Design review of a minibinder against a Nocardia DUF2846 domain-containing protein

The binder covered a short, largely hydrophobic helix on the target, together with the loop residues at either end and a neighbouring loop that displayed a tryptophan. The target was a DUF2846 domain-containing protein from Nocardia, possibly a single domain of it, and the binder was a 94-residue minibinder. All structures and binding effects described here are model predictions, and none is an experimental finding.

Target sequence: MVLAKCLPWRHGAGRVIKRSLIYSAADPALLAQDRATIVVHRTRSGWQMRYNAYGVVVDGHEVAKLRRGRTVEVSVLPGTHRVELTVNWSVASPSRRVTVSAGQRCYLVNTPKPYLRALATVHSREFLTLDLVPEPPSAAEDIPREGI

Starting binder sequence: ERFLHVSRDEFERYLAAALRRVGRELGLEIEVDALSVTPLDDGLIRVEAEWTVRSLREPGAPARRFRFSFPFDPEQLLREIRAVGSDEDFRLLQ

This is the structural model for those sequences.
């Protein structure tokens, strides 16, 4: 007996490009138990790309857009993932490898660089920051630094 | 208003010098080919520039040319320029 069917994801959630799973899970909560969450927060900035959303790329696939002052949550399978930010389809941040277990949340933050350093690196993967942080981004709303 | 108001030409020279210095710290030679500054309605300035970047670590590599246009907080930008500045830059800010 074939018990597994194509199970659509809930609409409106962040998405991860992955192979479709076909299984007969009767409870969506059971499906969610095998997931981890990558959380990407972009701090509010007065200058850097304030009109543009960054592409949030996980394992080479854009899964969300990240606007100034916003947070994106991406549901992923447990394991190691590559996270990076793009501007106009070009990778503009360092690539961060994160390893997550089922039920784990991993937090990354983009903060603006000093103006002159961002400008000097506008051509490269050092244009934008992307840093792993130990705490939820909302708890990190305390100002990490101001334009020095 | 909170800083010495410099002429447009002085500001542009200052910015170019600061970028070249920051570039050298990063192993890059930056030539500023064009630079202009335009006030924006929200108290920011728009800086538009074209520049050529060369690697100091790879002398044979071809230079790359870039264009950009970004809004800046002028007070913060001047603060950063002063922090990078030389004696020449401080003289220009007097």
């Amino acid at each position: 007996m074939v018990l597994a069917k194509c199970l659509p994801w809930r609409h409106g959630a962040g998405r991860v490009i992955k192979r479709s799973l076909i299984y007969s899970a009767a409870d969506p909560a059971l499906l969610a138990q095998d997931r981890a969450t990558i959380v990407v927060h972009r701090t509010r900035s007065g200058w850097q790309m304030r009109y543009n959303a960054y592409g949030v790329v996980v394992d080479g696939h854009e899964v969300a857009k990240l606007r100034r002052g916003r947070t994106v949550e991406v549901s992923v399978l447990p394991g190691t993932h590559r996270v990076e930010l793009t501007v106009n389809w070009s990778v503009a941040s360092p690539s961060r490898r994160v390893t997550v277990s089922a039920g784990q949340r991993c937090y990354l933050v983009n903060t603006p660089k000093p103006y002159l350093r961002a400008l000097a690196t506008v051509h490269s993967r050092e244009f934008l920051t992307l840093d792993l942080v130990p705490e939820p981004p909302s708890a990190a709303e305390d100002i990490p630094r101001e334009g020095i | 208003e909170r800083f010495l108001h410099v002429s447009r030409d002085e500001f542009e020279r200052y910015l170019a010098a600061a970028l070249r210095r920051v570039g050298r710290e990063l192993g890059l030679e930056i030539e500023v080919d064009a630079l202009s500054v335009t006030p924006l309605d929200d108290g920011l300035i728009r800086v538009e520039a074209e520049w050529t970047v060369r690697s100091l670590r790879e002398p044979g590599a071809p230079a790359r040319r870039f264009r950009f246009s970004f809004p800046f907080d002028p007070e913060q930008l001047l603060r950063e320029i002063r922090a990078v500045g030389s004696d020449e830059d401080f003289r220009l800010l007097q």

The target helix presented Tyr115, Leu116, Arg117, Leu119 and Ala120, with Pro114 just before it and His123 and Phe127 in the loop beyond. Trp47 and Met49 belonged to the neighbouring loop. The binder met this surface with two helices and three strands. Its first helix lay against target Leu116 and Arg117, its second against Tyr115, and its strands mainly over Leu119 and the surrounding residues. Each variant was made from the current lead, the best design at that point, and compared with it.

Variant 1. Trp51Gln was predicted to be an affinity-enhancing change. On the binder's second strand, the tryptophan had rested against target Leu119, whereas the glutamine formed a hydrogen bond to the backbone of that residue. The position evidently lay within reach of an available main-chain group, and a slim amide probably suited it better than a bulky ring, especially as other binder side chains already covered the leucine. The edit was carried forward, and this variant became the current lead.

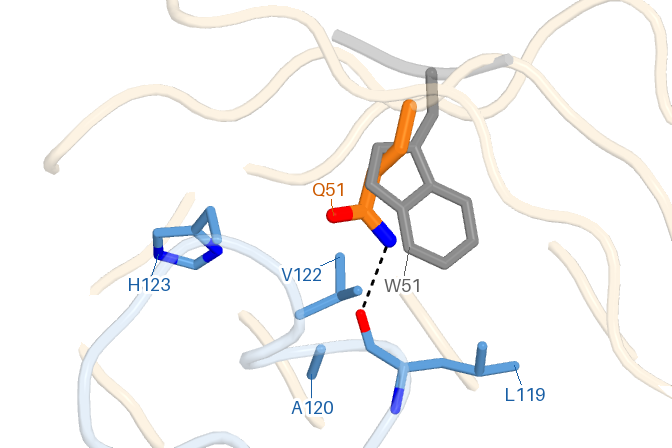
Trp51Gln is shown near target Leu119, Ala120, Val122 and His123, with the old side chain in gray, the new one in orange and target residues in blue. Each close-up shows one of several predicted models, with close polar atoms joined by dashes; the text counts only contacts that most of the models share.

Variant 2. In this binder, Leu26Tyr + Phe66Tyr + Leu77Phe did not appreciably alter predicted binding. Leu26, on the first helix, had only grazed target Arg117, Ala120 and Thr121, while the tyrosine settled against Ala120, Thr121 and Glu126. Position 66 on the third strand kept its contact with target His123, and position 77 on the second helix stayed against Tyr115 and Leu116. Elsewhere, binder Glu80 lost its nonpolar contact with target Leu116. Gains and losses may have cancelled, but the individual effects could not be separated. The current lead was retained.

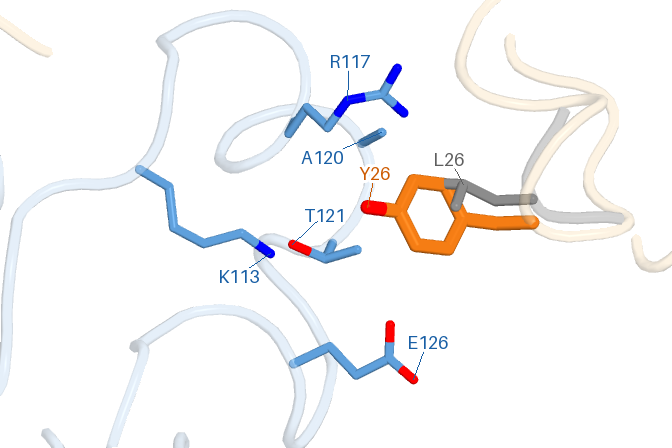
Leu26Tyr is shown with target Lys113, Arg117, Ala120, Thr121 and Glu126.

Variant 3. With Gln76Arg, binding to the target held steady, per the model. Both the glutamine and the arginine, on the binder's second helix, leaned against target Tyr115. Arginine can interact favorably with aromatic rings, but here its extra length and positive charge brought no new partner. The edit was not kept.

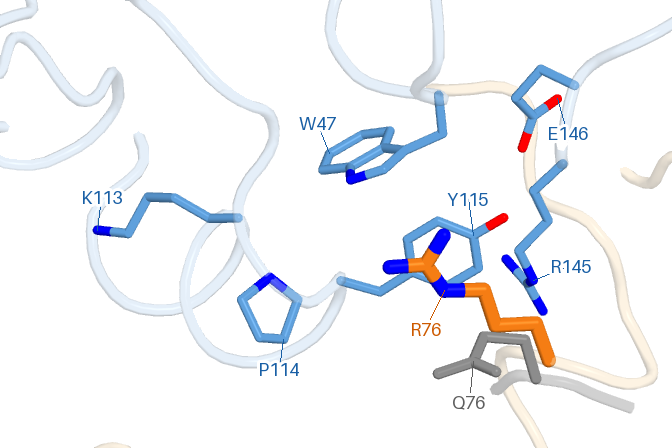
Gln76Arg is shown with target Trp47, Lys113, Pro114, Tyr115, Arg145 and Glu146.

Variant 4. After Gln76Ala, the predicted affinity was about the same. The shortened side chain made only glancing contact with target Tyr115, and binder Leu19 also lost its contact with target Leu116. Since both lengthening and trimming residue 76 were tolerated, its contact with the tyrosine probably contributed little. The current lead kept its glutamine.

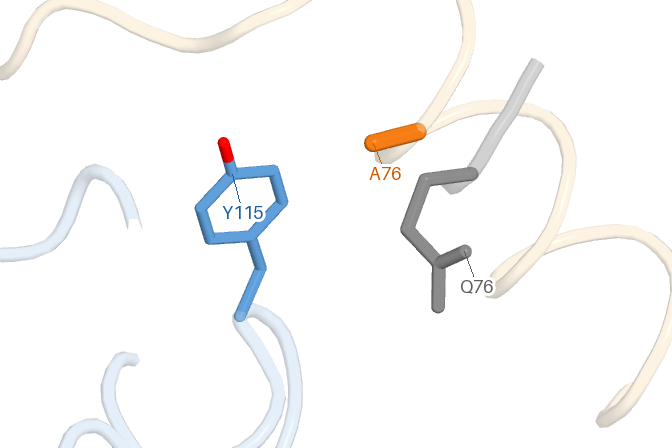
Gln76Ala is shown beside target Tyr115.

Variant 5. For Glu80Tyr, computed binding to the target was much lower. The glutamate, on the binder's second helix, had lain against target Pro114, Tyr115 and Leu116 and accepted hydrogen bonds from the backbone of the latter two. The tyrosine touched the same residues but lost those bonds. Backbone NH groups in the first turn of a helix lack partners within the helix, and a carboxylate is well suited to cap them. Loss of this cap was the likely reason for the large drop, and the edit was dropped.

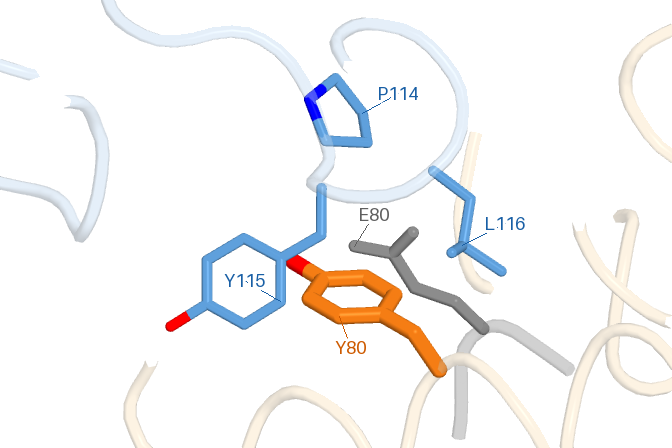
Glu80Tyr is shown with target Pro114, Tyr115 and Leu116.

Variant 6. Val22Trp was an affinity-reducing change in the modelled complex. The valine, on the binder's first helix, had fitted against both Leu116 and Arg117 of the target. The much larger tryptophan kept only the Leu116 contact, which suggested that the space between the two helices suited a compact side chain and could not make use of an indole ring. Valine stayed in the current lead.

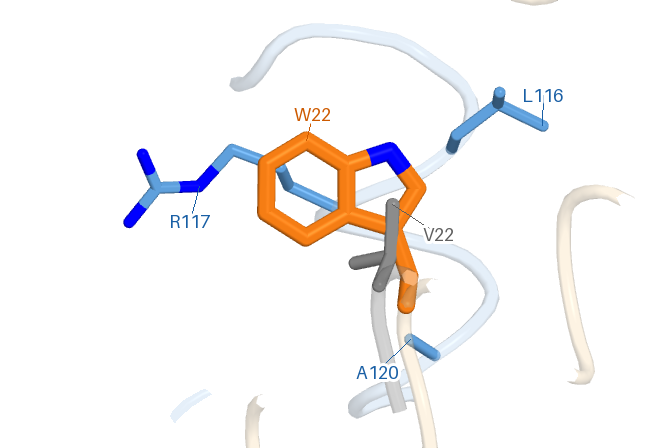
Val22Trp is shown with target Leu116, Arg117 and Ala120.

Variant 7. Leu77Ile left predicted binding essentially unaltered. From the binder's second helix, the isoleucine reached target Tyr115 and Leu116 just as the leucine had. The two side chains have the same size and similar hydrophobicity, and the site appeared indifferent to where the branch fell. The edit was not adopted.

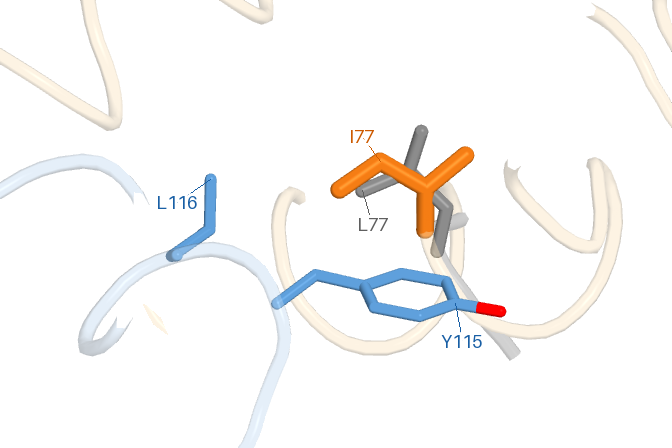
Leu77Ile is shown with target Tyr115 and Leu116.

Variant 8. With Arg64Gln + Leu77Thr + Glu80Ile, binding dropped sharply, per the model. Position 64, on the third strand, went from brushing target His123 to having no stable contact. Thr77 lost target Leu116 and only skimmed Tyr115. Ile80 still touched Tyr115 and Leu116, but it lost Pro114 and could not hydrogen-bond to the start of the target helix. The backbone hydrogen bond from binder Asp73 to target Tyr115 also disappeared, while binder Leu44 picked up a contact with target Tyr51. The missing cap echoed variant 5, although the blame could not be assigned to any one edit. None was carried forward.

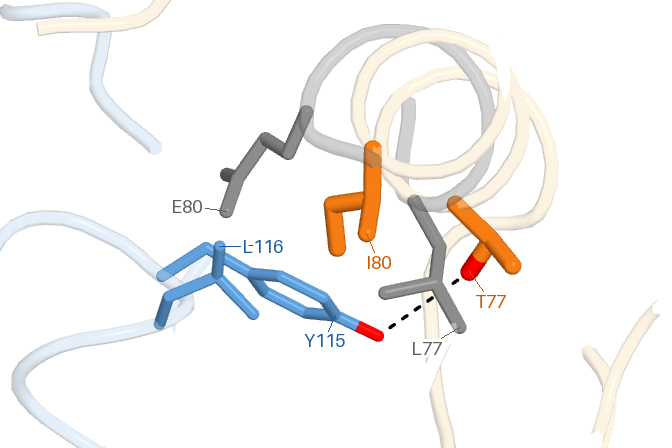
Glu80Ile and Leu77Thr are shown with target Tyr115 and Leu116, with the old binder superimposed on the new pose.

Variant 9. After Leu26Ile + Ile30Val + Gln76Glu, the predicted affinity was far lower. Ile26 made a firmer contact with target Arg117 than the leucine had, but shortening Ile30 on the first strand removed its contact with target Ala120. Glu76 stayed against target Tyr115, added a hydrogen bond to it and formed a salt bridge with target Arg50. Binder Asp73 again lost its backbone hydrogen bond to Tyr115. The new polar contacts may have come at the cost of the original seating on the helix, though no edit was tested alone. The current lead was unchanged.

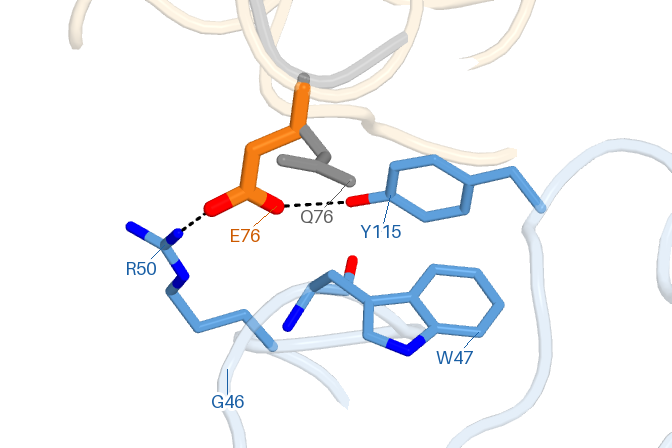
Gln76Glu is shown with target Gly46, Trp47, Arg50 and Tyr115, with the old binder superimposed on the new pose.

Variant 10. For Phe72Leu, predicted binding to the target was higher. The phenylalanine, on the binder's third strand, had touched target Trp47, Tyr115 and Leu119. The leucine kept the two aromatic partners and gave up Leu119. The contacts alone did not explain the gain, but a smaller, more flexible side chain may have fitted more easily beside those rings. This variant became the current lead, carrying Gln51 and Leu72.

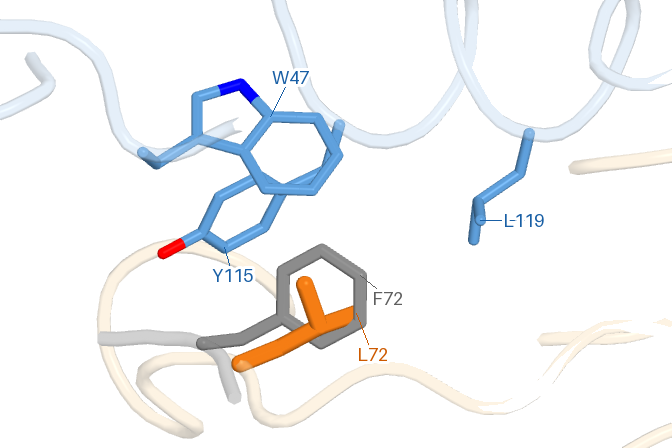
Phe72Leu is shown with target Trp47, Tyr115 and Leu119.

Variant 11. Ala18Gly + Gln51Val + Phe70Val was computed to be an affinity-reducing change. Position 18, on the first helix, remained at the fringe of target Leu116. Val51 could not form the side-chain hydrogen bond to the backbone of target Leu119 and had no stable contact. Phe70, on the third strand, had spanned target Trp47, Leu119, Val122 and Phe127, of which the valine reached only Trp47. A hydrogen bond that binder Arg64 made to the backbone of target His123 in the current lead was lost too. The missing bonds, the uncovered hydrophobic patch and glycine's poor helix propensity could all have contributed. The edits were discarded.

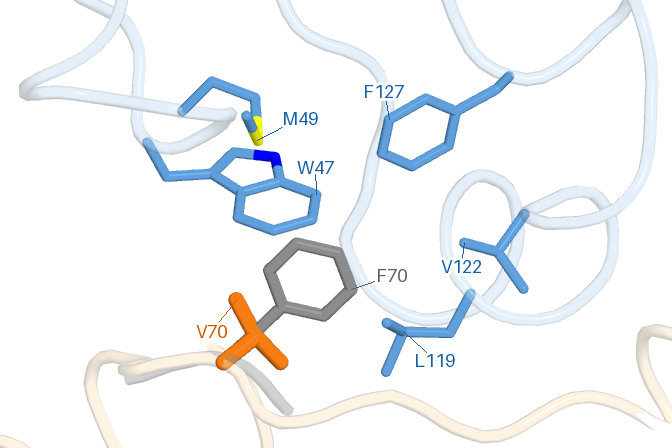
Phe70Val is shown with target Trp47, Met49, Leu119, Val122 and Phe127.

Variant 12. In this binder, Glu10Leu had no clear effect on predicted binding. The residue sat on the first helix and made no lasting contact with the target as either glutamate or leucine, so the added hydrophobicity had nothing on the target to act on. The edit was not kept.

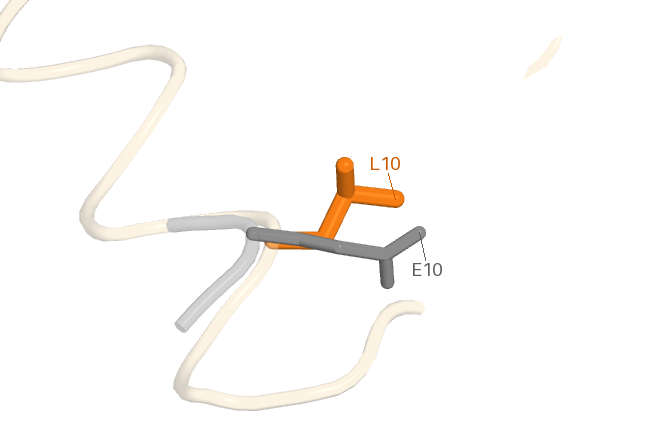
Glu10Leu is shown with no target residue close enough to be drawn.

Variant 13. With Phe66Lys + Arg67Glu + Gly85Leu, binding to the target rose, per the model. On the third strand, Lys66 preserved the phenylalanine's contacts with target Val122 and His123 and added a hydrogen bond to the Val122 backbone. Lysine can serve both purposes, offering a hydrocarbon stem for packing and an amine for a backbone carbonyl. Position 67, previously without a stable contact, gained a backbone hydrogen bond to target His123, while binder Arg64 lost its bond to that residue. Position 85, in a loop, stayed out of contact. Closer pairing of the strand with the target loop was a plausible explanation, but no single edit could be credited. All three entered the current lead.

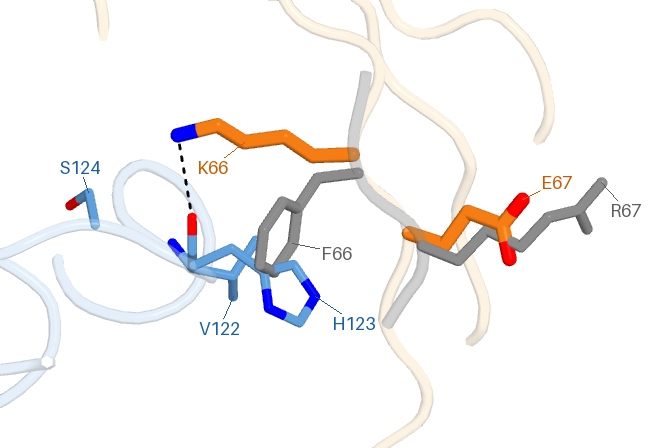
Phe66Lys and Arg67Glu are shown with target Val122, His123 and Ser124.

Variant 14. After Ala18Lys, the predicted affinity was lower. In the current lead, the alanine on the first helix sat against target Leu116. The lysine made only marginal contact there, and neighbouring binder Leu19 lost Leu116 as well. That second loss had been tolerated in variant 4, so the likelier cause was a long, charged side chain fitting poorly beside the target leucine. Alanine was retained.

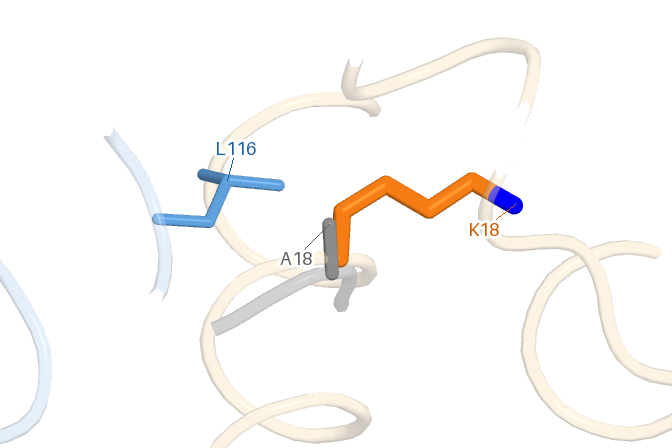
Ala18Lys is shown beside target Leu116.

Variant 15. For Leu77Phe, modelled binding to the target was lower. The ring kept the leucine's contacts with target Tyr115 and Leu116 and extended to Leu119, so the contacts offered no direct explanation. Crowding was possible, given that the leucine-sized isoleucine had been neutral. The same edit had appeared in variant 2 without a net loss, but its companion edits or the different background may have masked a cost. It was not carried forward.

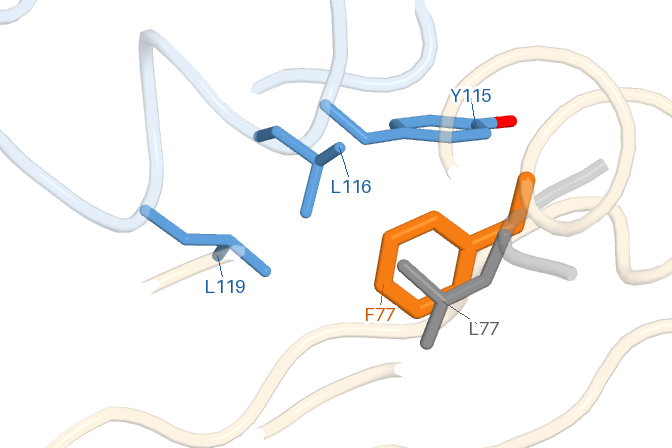
Leu77Phe is shown with target Tyr115, Leu116 and Leu119.

The best design overall was variant 13, which differed from the start by Trp51Gln + Phe66Lys + Arg67Glu + Phe72Leu + Gly85Leu. It was predicted to bind far better than the starting binder, and its interface was modelled with confidence.

Final binder sequence: ERFLHVSRDEFERYLAAALRRVGRELGLEIEVDALSVTPLDDGLIRVEAEQTVRSLREPGAPARRKEFSFPLDPEQLLREIRAVLSDEDFRLLQ

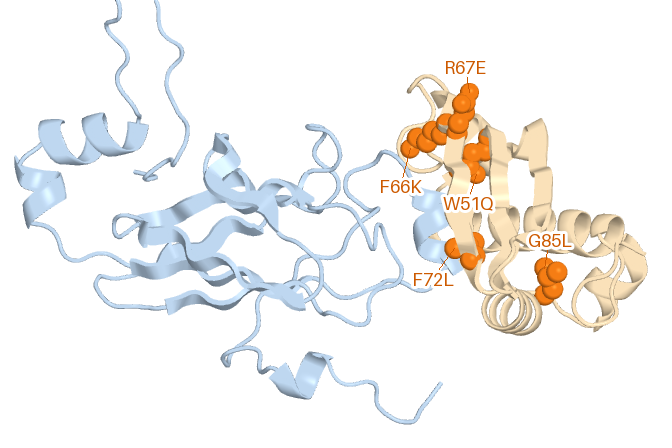
The whole final complex is shown with the target in pale blue, the binder in pale orange and the side chains that differ from the start as orange spheres.

The predictions favored a binder that covered the hydrophobic face of the target helix and hydrogen-bonded to exposed backbone at both ends. At the start of that helix, they favored glutamate at binder position 80 to cap target Tyr115 and Leu116. Both variants that replaced it fared much worse, as did both that lost the backbone bond from binder Asp73 to Tyr115. At the far end, they favored glutamine at binder position 51 for the Leu119 backbone and, as part of a combined edit, Lys66 and Glu67 along target Val122 and His123.

Between these anchors, the predictions favored modest nonpolar side chains on the binder: alanine at 18 and valine at 22 against target Leu116, leucine at 72 beside Trp47 and Tyr115, and leucine or isoleucine at 77. Binder Phe70 over target Trp47, Leu119 and Phe127, and Ile30 against Ala120, looked worth keeping, though each was changed only in combination. Binder Leu19 and the salt bridge from Glu25 to target Arg117 were present in the final design but untested. Position 76 tolerated arginine or alanine, and position 10 lay outside the interface. The changes to avoid were removing the helix cap, placing large rings at 22 or 77, and putting lysine at 18.